The target is bifunctional enoyl-CoA hydratase/phosphate acetyltransferase from Hyphomicrobiales.

Target sequence: MTDTPAAPLRAFEDFTAGESGTLGTVDVTHDEVVEFASQFDPQPFHLEEEAGKASPLGGHAASGWHTGSMMMRLMAENLLNISRSMGSGGIQDLKWLKPVLVGDTLTAGYEITGVRPSASRTDRGYVDMKLQMVNQRGERVMSFLCTVIMGRAG

Starting minibinder sequence: MKAAKKLQEAFKNEKKFPLKEFKKLVKELAKEVTGKAAEKIYFFYVVLSDKEEDLSKKEQQLMKKAIDEVLEEQ

Here is the predicted structure of the unmutated complex.
Amino acid sequence: MTDTPAAPLRAFEDFTAGESGTLGTVDVTHDEVVEFASQFDPQPFHLEEEAGKASPLGGHAASGWHTGSMMMRLMAENLLNISRSMGSGGIQDLKWLKPVLVGDTLTAGYEITGVRPSASRTDRGYVDMKLQMVNQRGERVMSFLCTVIMGRAG
Amino acid sequence: MKAAKKLQEAFKNEKKFPLKEFKKLVKELAKEVTGKAAEKIYFFYVVLSDKEEDLSKKEQQLMKKAIDEVLEEQ
């Protein structure tokens, strides 16, 4: 028996309104928080532990954009790269709901809120979803809405 | 696992599963597992905590399938 072929990519037809799922878990580490902040959001409370502790954030906090980047990685690895994804026009209603601190563990996940075939393009449809990050205490730390364009199987 | 068995029993008889009971069982399940599985089960508890009405039967079955997949990854 030869090797089993790779599973087919998820097509538009494989997404169902009402579906929810998880996209994985990441640890928020000191070195990654500093590295991201030094490049993209070099505010003192993201760069240094003592500045973070002295701040209203209550500790050494990751940039909100870093939390978004961790979400994007998990989406890519565990949803988009295994789907016939064709891009997205953007995100809506992005909220950073609670500080994300060094030492936190974050779990990403999604809910499918709608699916609709393209009326004008027969090779694709639109998948509306809500994405969320939740910490180890069960608190939402970030959420947003997006529509992903998915190729059709048939 | 005690919560996993209760969840299975609830679905065997095509019984309506009230949101409060489903949410409670998912929270209990998250406490009965460890590591990444626990965090993933907690995510579903957070999703359920935002609901204002009972999930449809289809929605419950979809979430149960997703939960079962998390448990099988261990």

All structures and outcomes here are computed predictions, not measurements, and real binding may differ.

## Mutant 1

The binder replacements E39D, D50N and E59K are predicted to reduce affinity greatly. In the starting design, binder E39 rests against target T105, D50 forms a salt bridge with target R140, and E59 grazes target G18. Neutral asparagine cannot keep that bridge, a plausible cost, but the mutant has no reliable pose to inspect. The starting design remains the parent, the best so far and the base for the next mutant.

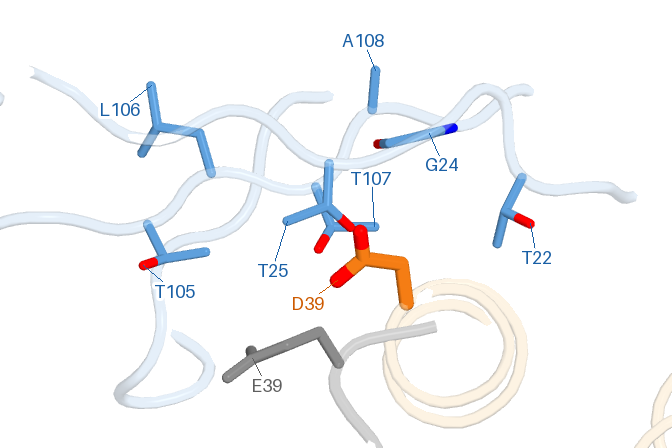
E39D overlaid on the parent's pose near target T105 and T107, with the old side chain gray, the new one orange and target residues blue. In every panel, a dashed line is a polar contact in that particular model; the discussion ignores those that don't recur across predictions.

## Mutant 2

The E39A, V47A, Q60F mutant is predicted to bind about as well as the parent, which is kept. Binder position 39 trades target T105 for light contact with T25 and T107, position 47 loses target E111, and position 60 stays off the interface. Binder F43 gains target T107, perhaps offsetting what the small alanines give up.

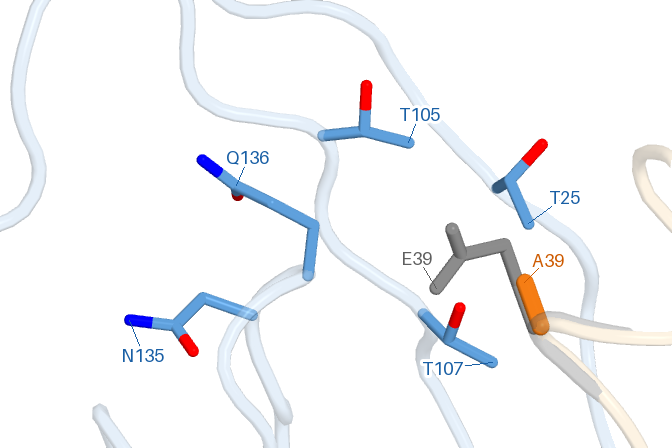
E39A beside target T25, T105 and T107.

## Mutant 3

Judged against the parent, K40R, F43L and L62M confer greatly diminished predicted binding, and no dependable pose emerges. In the parent, K40 meets target T22, L62 skims target T16 to E19, and F43 spans target T22, G109, Q132 and V134. Glycine leaves room on the strand surface that a flat ring may fill better than leucine, though any of the replacements could be responsible.

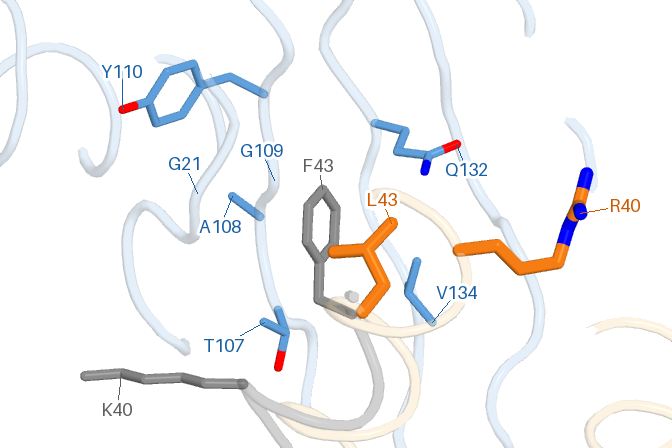
F43L and K40R near target G109, Q132 and V134.

## Mutant 4

E39A, V47L and E52K are expected to make the binder far superior to the parent. Binder L47 still lies against target E111, while K52 makes no lasting contact. Binder Y42 gains target G138, and F43 gains target T107. E39A brought no net gain in mutant 2, so leucine's longer nonpolar reach is an attractive explanation, though not an isolated one. All three replacements carry forward.

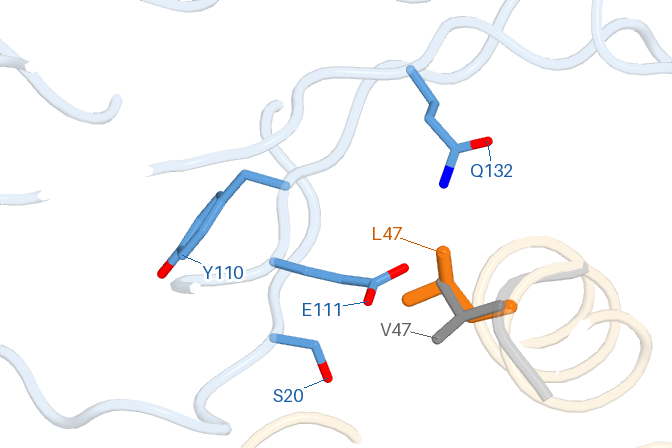
V47L beside target E111 and Q132.

## Mutant 5

Versus the parent, the Y42I, K64I, E72K mutant is predicted to bind better, and it becomes the new parent. Binder Y42 rests on target G138, whereas the smaller I42 only brushes target Q136 and G138. Binder positions 64 and 72 have no stable target contact before or after, so the contacts leave the gain unexplained.

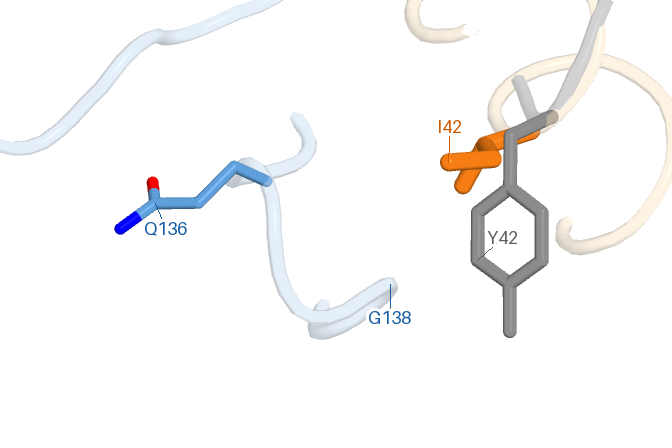
Y42I beside target Q136 and G138.

## Mutant 6

Together, V33E, K58E and Q60A lower predicted affinity and are dropped. Binder position 58 loses its faint contact with target T16, and F43 loses target A108, which it touches in the parent. Binder positions 33 and 60 remain off the interface. A small shift in how the binder sits may account for the loss.

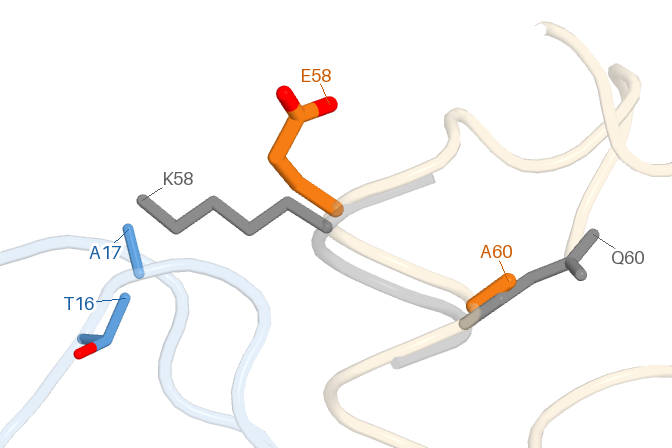
K58E and Q60A with target T16 and A17.

## Mutant 7

The F44Y, S49W, L62N mutant is modelled as a weaker binder than the parent. Binder Y44 keeps target S20, G21 and T22 and adds a hydrogen bond to the T22 backbone, while W49 loses serine's slight contact with target R140. Binder N62 keeps target E19 and bonds to the S20 backbone, but gives up T16. The new hydrogen bonds may not repay the cost of taking polar groups out of water.

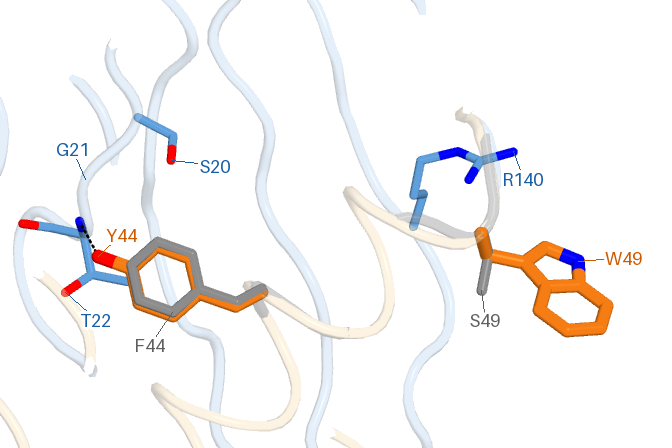
F44Y and S49W with target S20, T22 and R140.

## Mutant 8

Compared with the parent, F44Y, S49A and D50E sharply diminish computed binding, leaving the binder's placement uncertain. They alter both the ring over target G21 and the two residues beside target R140. Glutamate keeps aspartate's charge, and Y44 allowed a pose in mutant 7, so no single cause stands out.

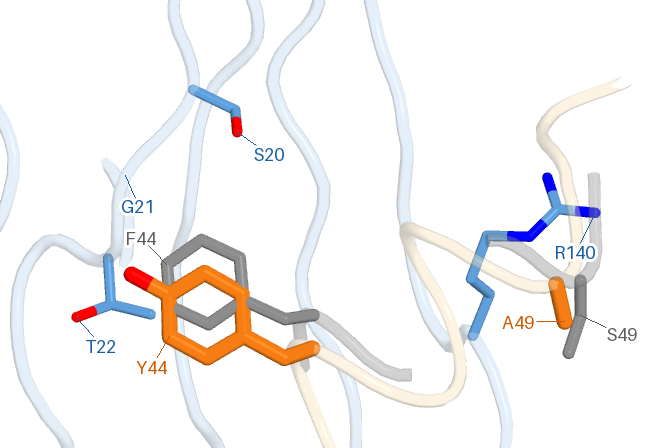
F44Y and S49A with target G21, T22 and R140.

## Mutant 9

F17I, L47S and K58Y are expected to leave the binder far inferior to the parent. Binder S47 loses target E111 and only skims Q132 and R140, while position 17 stays off the interface. Binder Y58 settles on target T16 and D50 gains a salt bridge with target K130, yet neither rescues the mutant. Losing leucine's nonpolar bulk is a plausible cause.

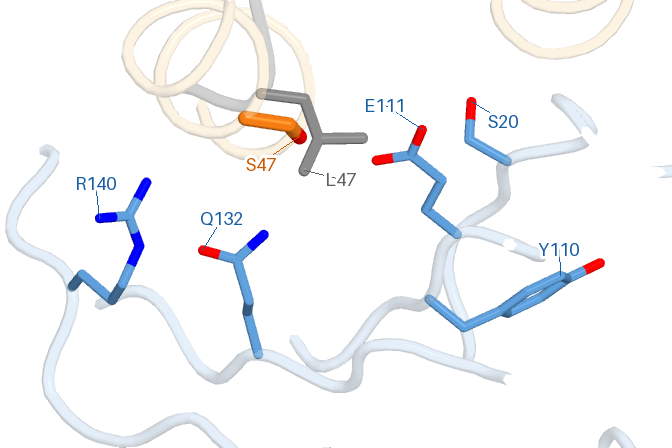
L47S near target E111, Q132 and R140.

## Mutant 10

Versus the parent, the F43Q, D50N, E59R mutant is predicted to bind far worse, with no trustworthy pose. The parent's F43 covers target T22, T107, A108, G109, Q132 and V134, whereas its E59 hardly reaches target G18. Removing both the ring and the charge that pairs with target R140 probably undermines two anchors at once.

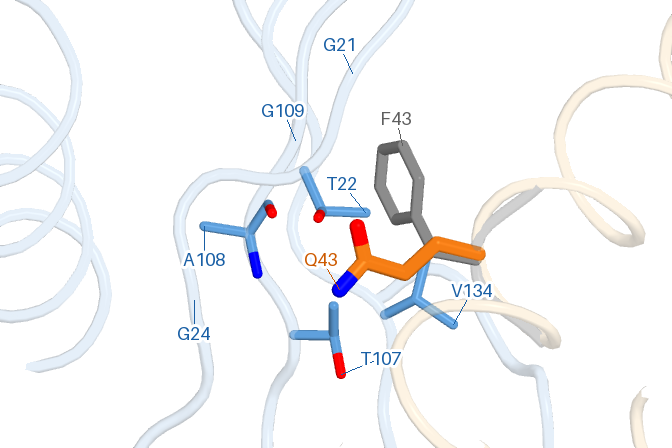
F43Q overlaid on the parent's pose near target T22, G109 and V134.

## Mutant 11

K15E, L62M and I64K together bring a large drop in predicted affinity. Binder M62 keeps leucine's contacts with target T16 and E19 and adds G18, while binder positions 15 and 64 stay off the target. These contacts do not explain the loss. I64K undoes part of mutant 5, hinting that isoleucine there helps indirectly, perhaps through the binder's fold.

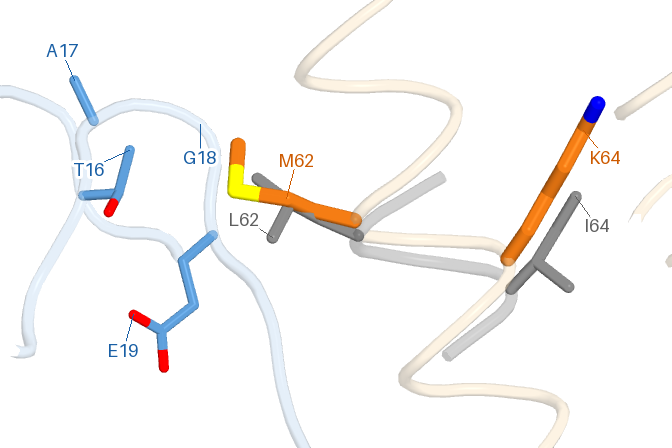
L62M and I64K with target T16, G18 and E19.

## Mutant 12

The F43Q, L47N, E59T mutant is modelled as a much weaker binder than the parent. Binder Q43 keeps most of the ring's neighbours and hydrogen-bonds to target Q132 and the T107 backbone. Binder N47 trades target E111 for a bond to Q132, T59 rests on target G18, and D50 gains target K130, but V46 loses target G138. Polar contacts seem a poor substitute for nonpolar packing on these strands.

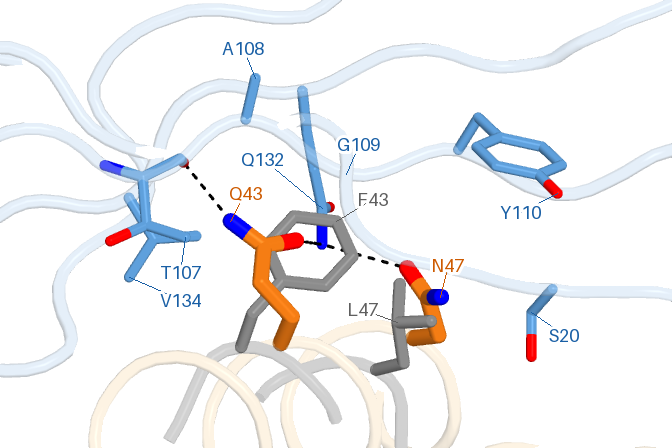
F43Q and L47N near target T107, Q132 and V134.

## Mutant 13

Judged against the parent, K36L, S49R and D50E confer little change in predicted binding and are not kept. Binder L36 sits more fully on target T25, R49 hydrogen-bonds to the target G138 backbone, and E50 preserves the salt bridge with target R140. Binder V46 loses its backbone hydrogen bond to that arginine, possibly cancelling the gains.

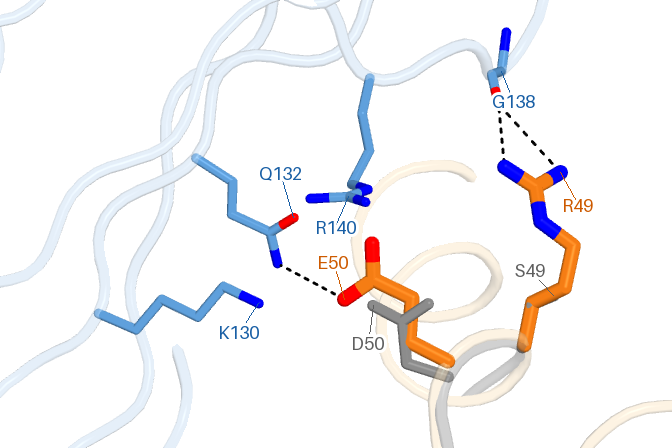
D50E and S49R near target G138 and R140.

## Mutant 14

F11Y, K27E and K40E are expected to make the binder superior to the parent, and all three carry forward. Binder E40 keeps lysine's packing against target T22 and adds a hydrogen bond, as suits a carboxylate beside a threonine. That bond may explain the gain, although binder positions 11 and 27, both off the interface, could contribute indirectly.

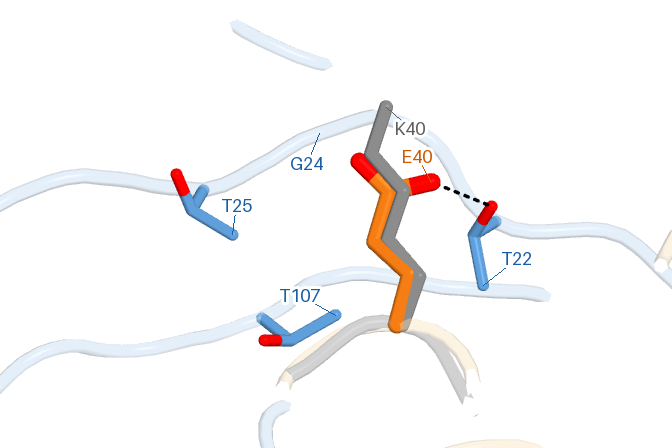
K40E beside target T22, G24 and T25.

## Mutant 15

A39Q, E40Y and V46E are predicted to reduce affinity severely. Binder Q39 reaches target T105, and Y40 spreads over target T22, G24, T25 and T107 but loses the hydrogen bond. Binder E46 keeps only target V134, giving up G138 and R140, backbone bond included. A charge probably fits poorly in valine's close-packed place.

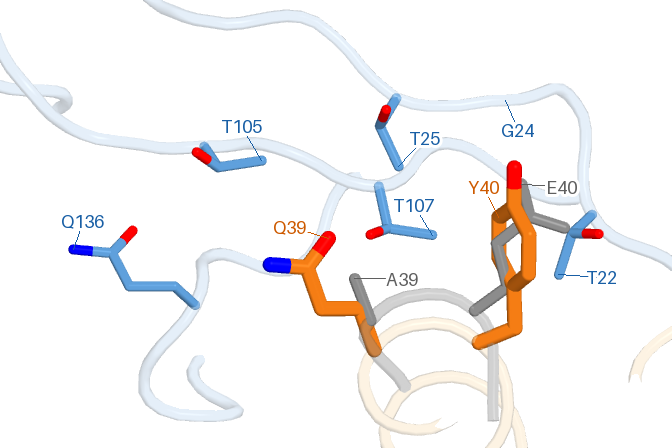
E40Y and A39Q near target T22, T25, T105 and T107.

## Mutant 16

The F43Y, D50R, K51R mutant is computed to be a weaker binder than the parent. Binder Y43 keeps most of its packing and hydrogen-bonds to the target backbone at G109 and Y110. However, binder R50 puts a positive charge beside target R140, and R51 loses lysine's salt bridge with target E111. Binder F44 also loses target S20, and V46 its backbone bond. Disrupted charge pairing is a likely cause.

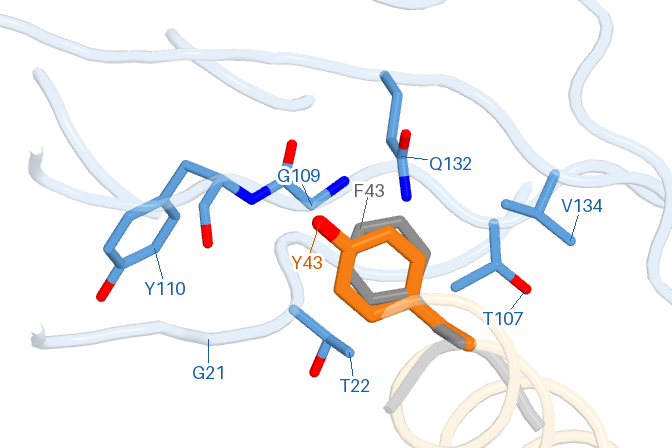
F43Y near target G109, Y110 and Q132.

## Mutant 17

Relative to the parent, K36L, L47F and K51Q greatly diminish predicted binding, and the binder cannot be placed reliably. K36L, near target T25, was tolerated in mutant 13, so suspicion falls on the two positions meeting target E111. Phenylalanine may be too bulky for leucine's place, and glutamine cannot form lysine's salt bridge.

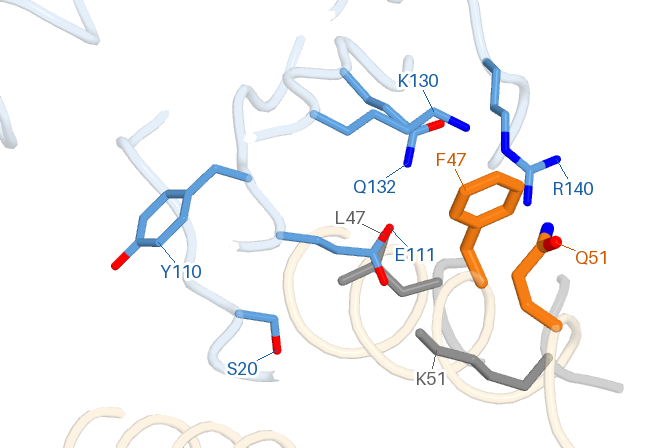
L47F and K51Q overlaid on the parent's pose near target E111 and Q132.

## Mutant 18

E40L, F43L and F44N are expected to make the binder far inferior to the parent, with no credible pose. All three parent residues touch target T22, and the replacements remove a hydrogen-bonding group and both rings. As in mutant 3, leucine at binder position 43 accompanies a large loss, though its share is unknown.

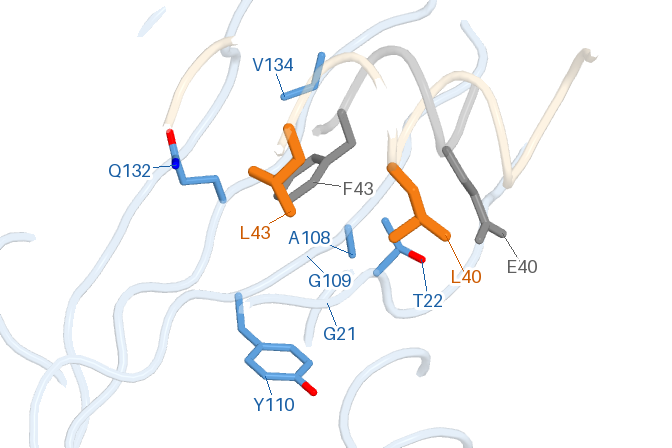
F43L and E40L overlaid on the parent's pose near target T22, G109 and V134.

## What the target wants

The best design is mutant 14, predicted to bind far better than the start. It carries F11Y, K27E, E39A, K40E, Y42I, V47L, E52K, K64I and E72K.

Final sequence: MKAAKKLQEAYKNEKKFPLKEFKKLVEELAKEVTGKAAAEIIFFYVLLSDKKEDLSKKEQQLMIKAIDEVLKEQ

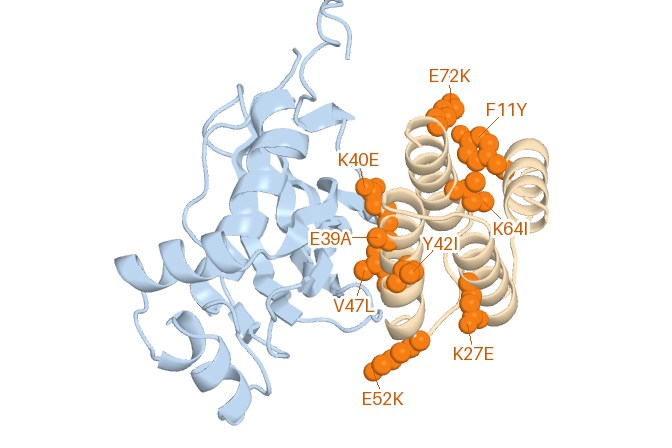
The final complex, with the target pale blue, the binder pale orange and side chains that differ from the start as orange spheres.

The predictions favor a binder whose third helix lays nonpolar side chains across the target's strands: F43 over target G109 and its neighbours, F44 over target S20 to T22, V46 against target V134, G138 and R140, and L47 against target E111. Around this core, they favor binder E40 hydrogen-bonding to target T22, an acidic residue at 50 for target R140, and K51 for target E111. On the fourth helix, binder K58, E59 and L62 cover target T16, G18 and E19.

Because replacements come in groups, each preference is an inference. The predictions argue against shrinking the ring at binder position 43, polar or aromatic residues at 47, a charge at 46, and neutral or positive residues at 50. Extra hydrogen bonds look worthwhile only when the existing packing and salt bridges survive.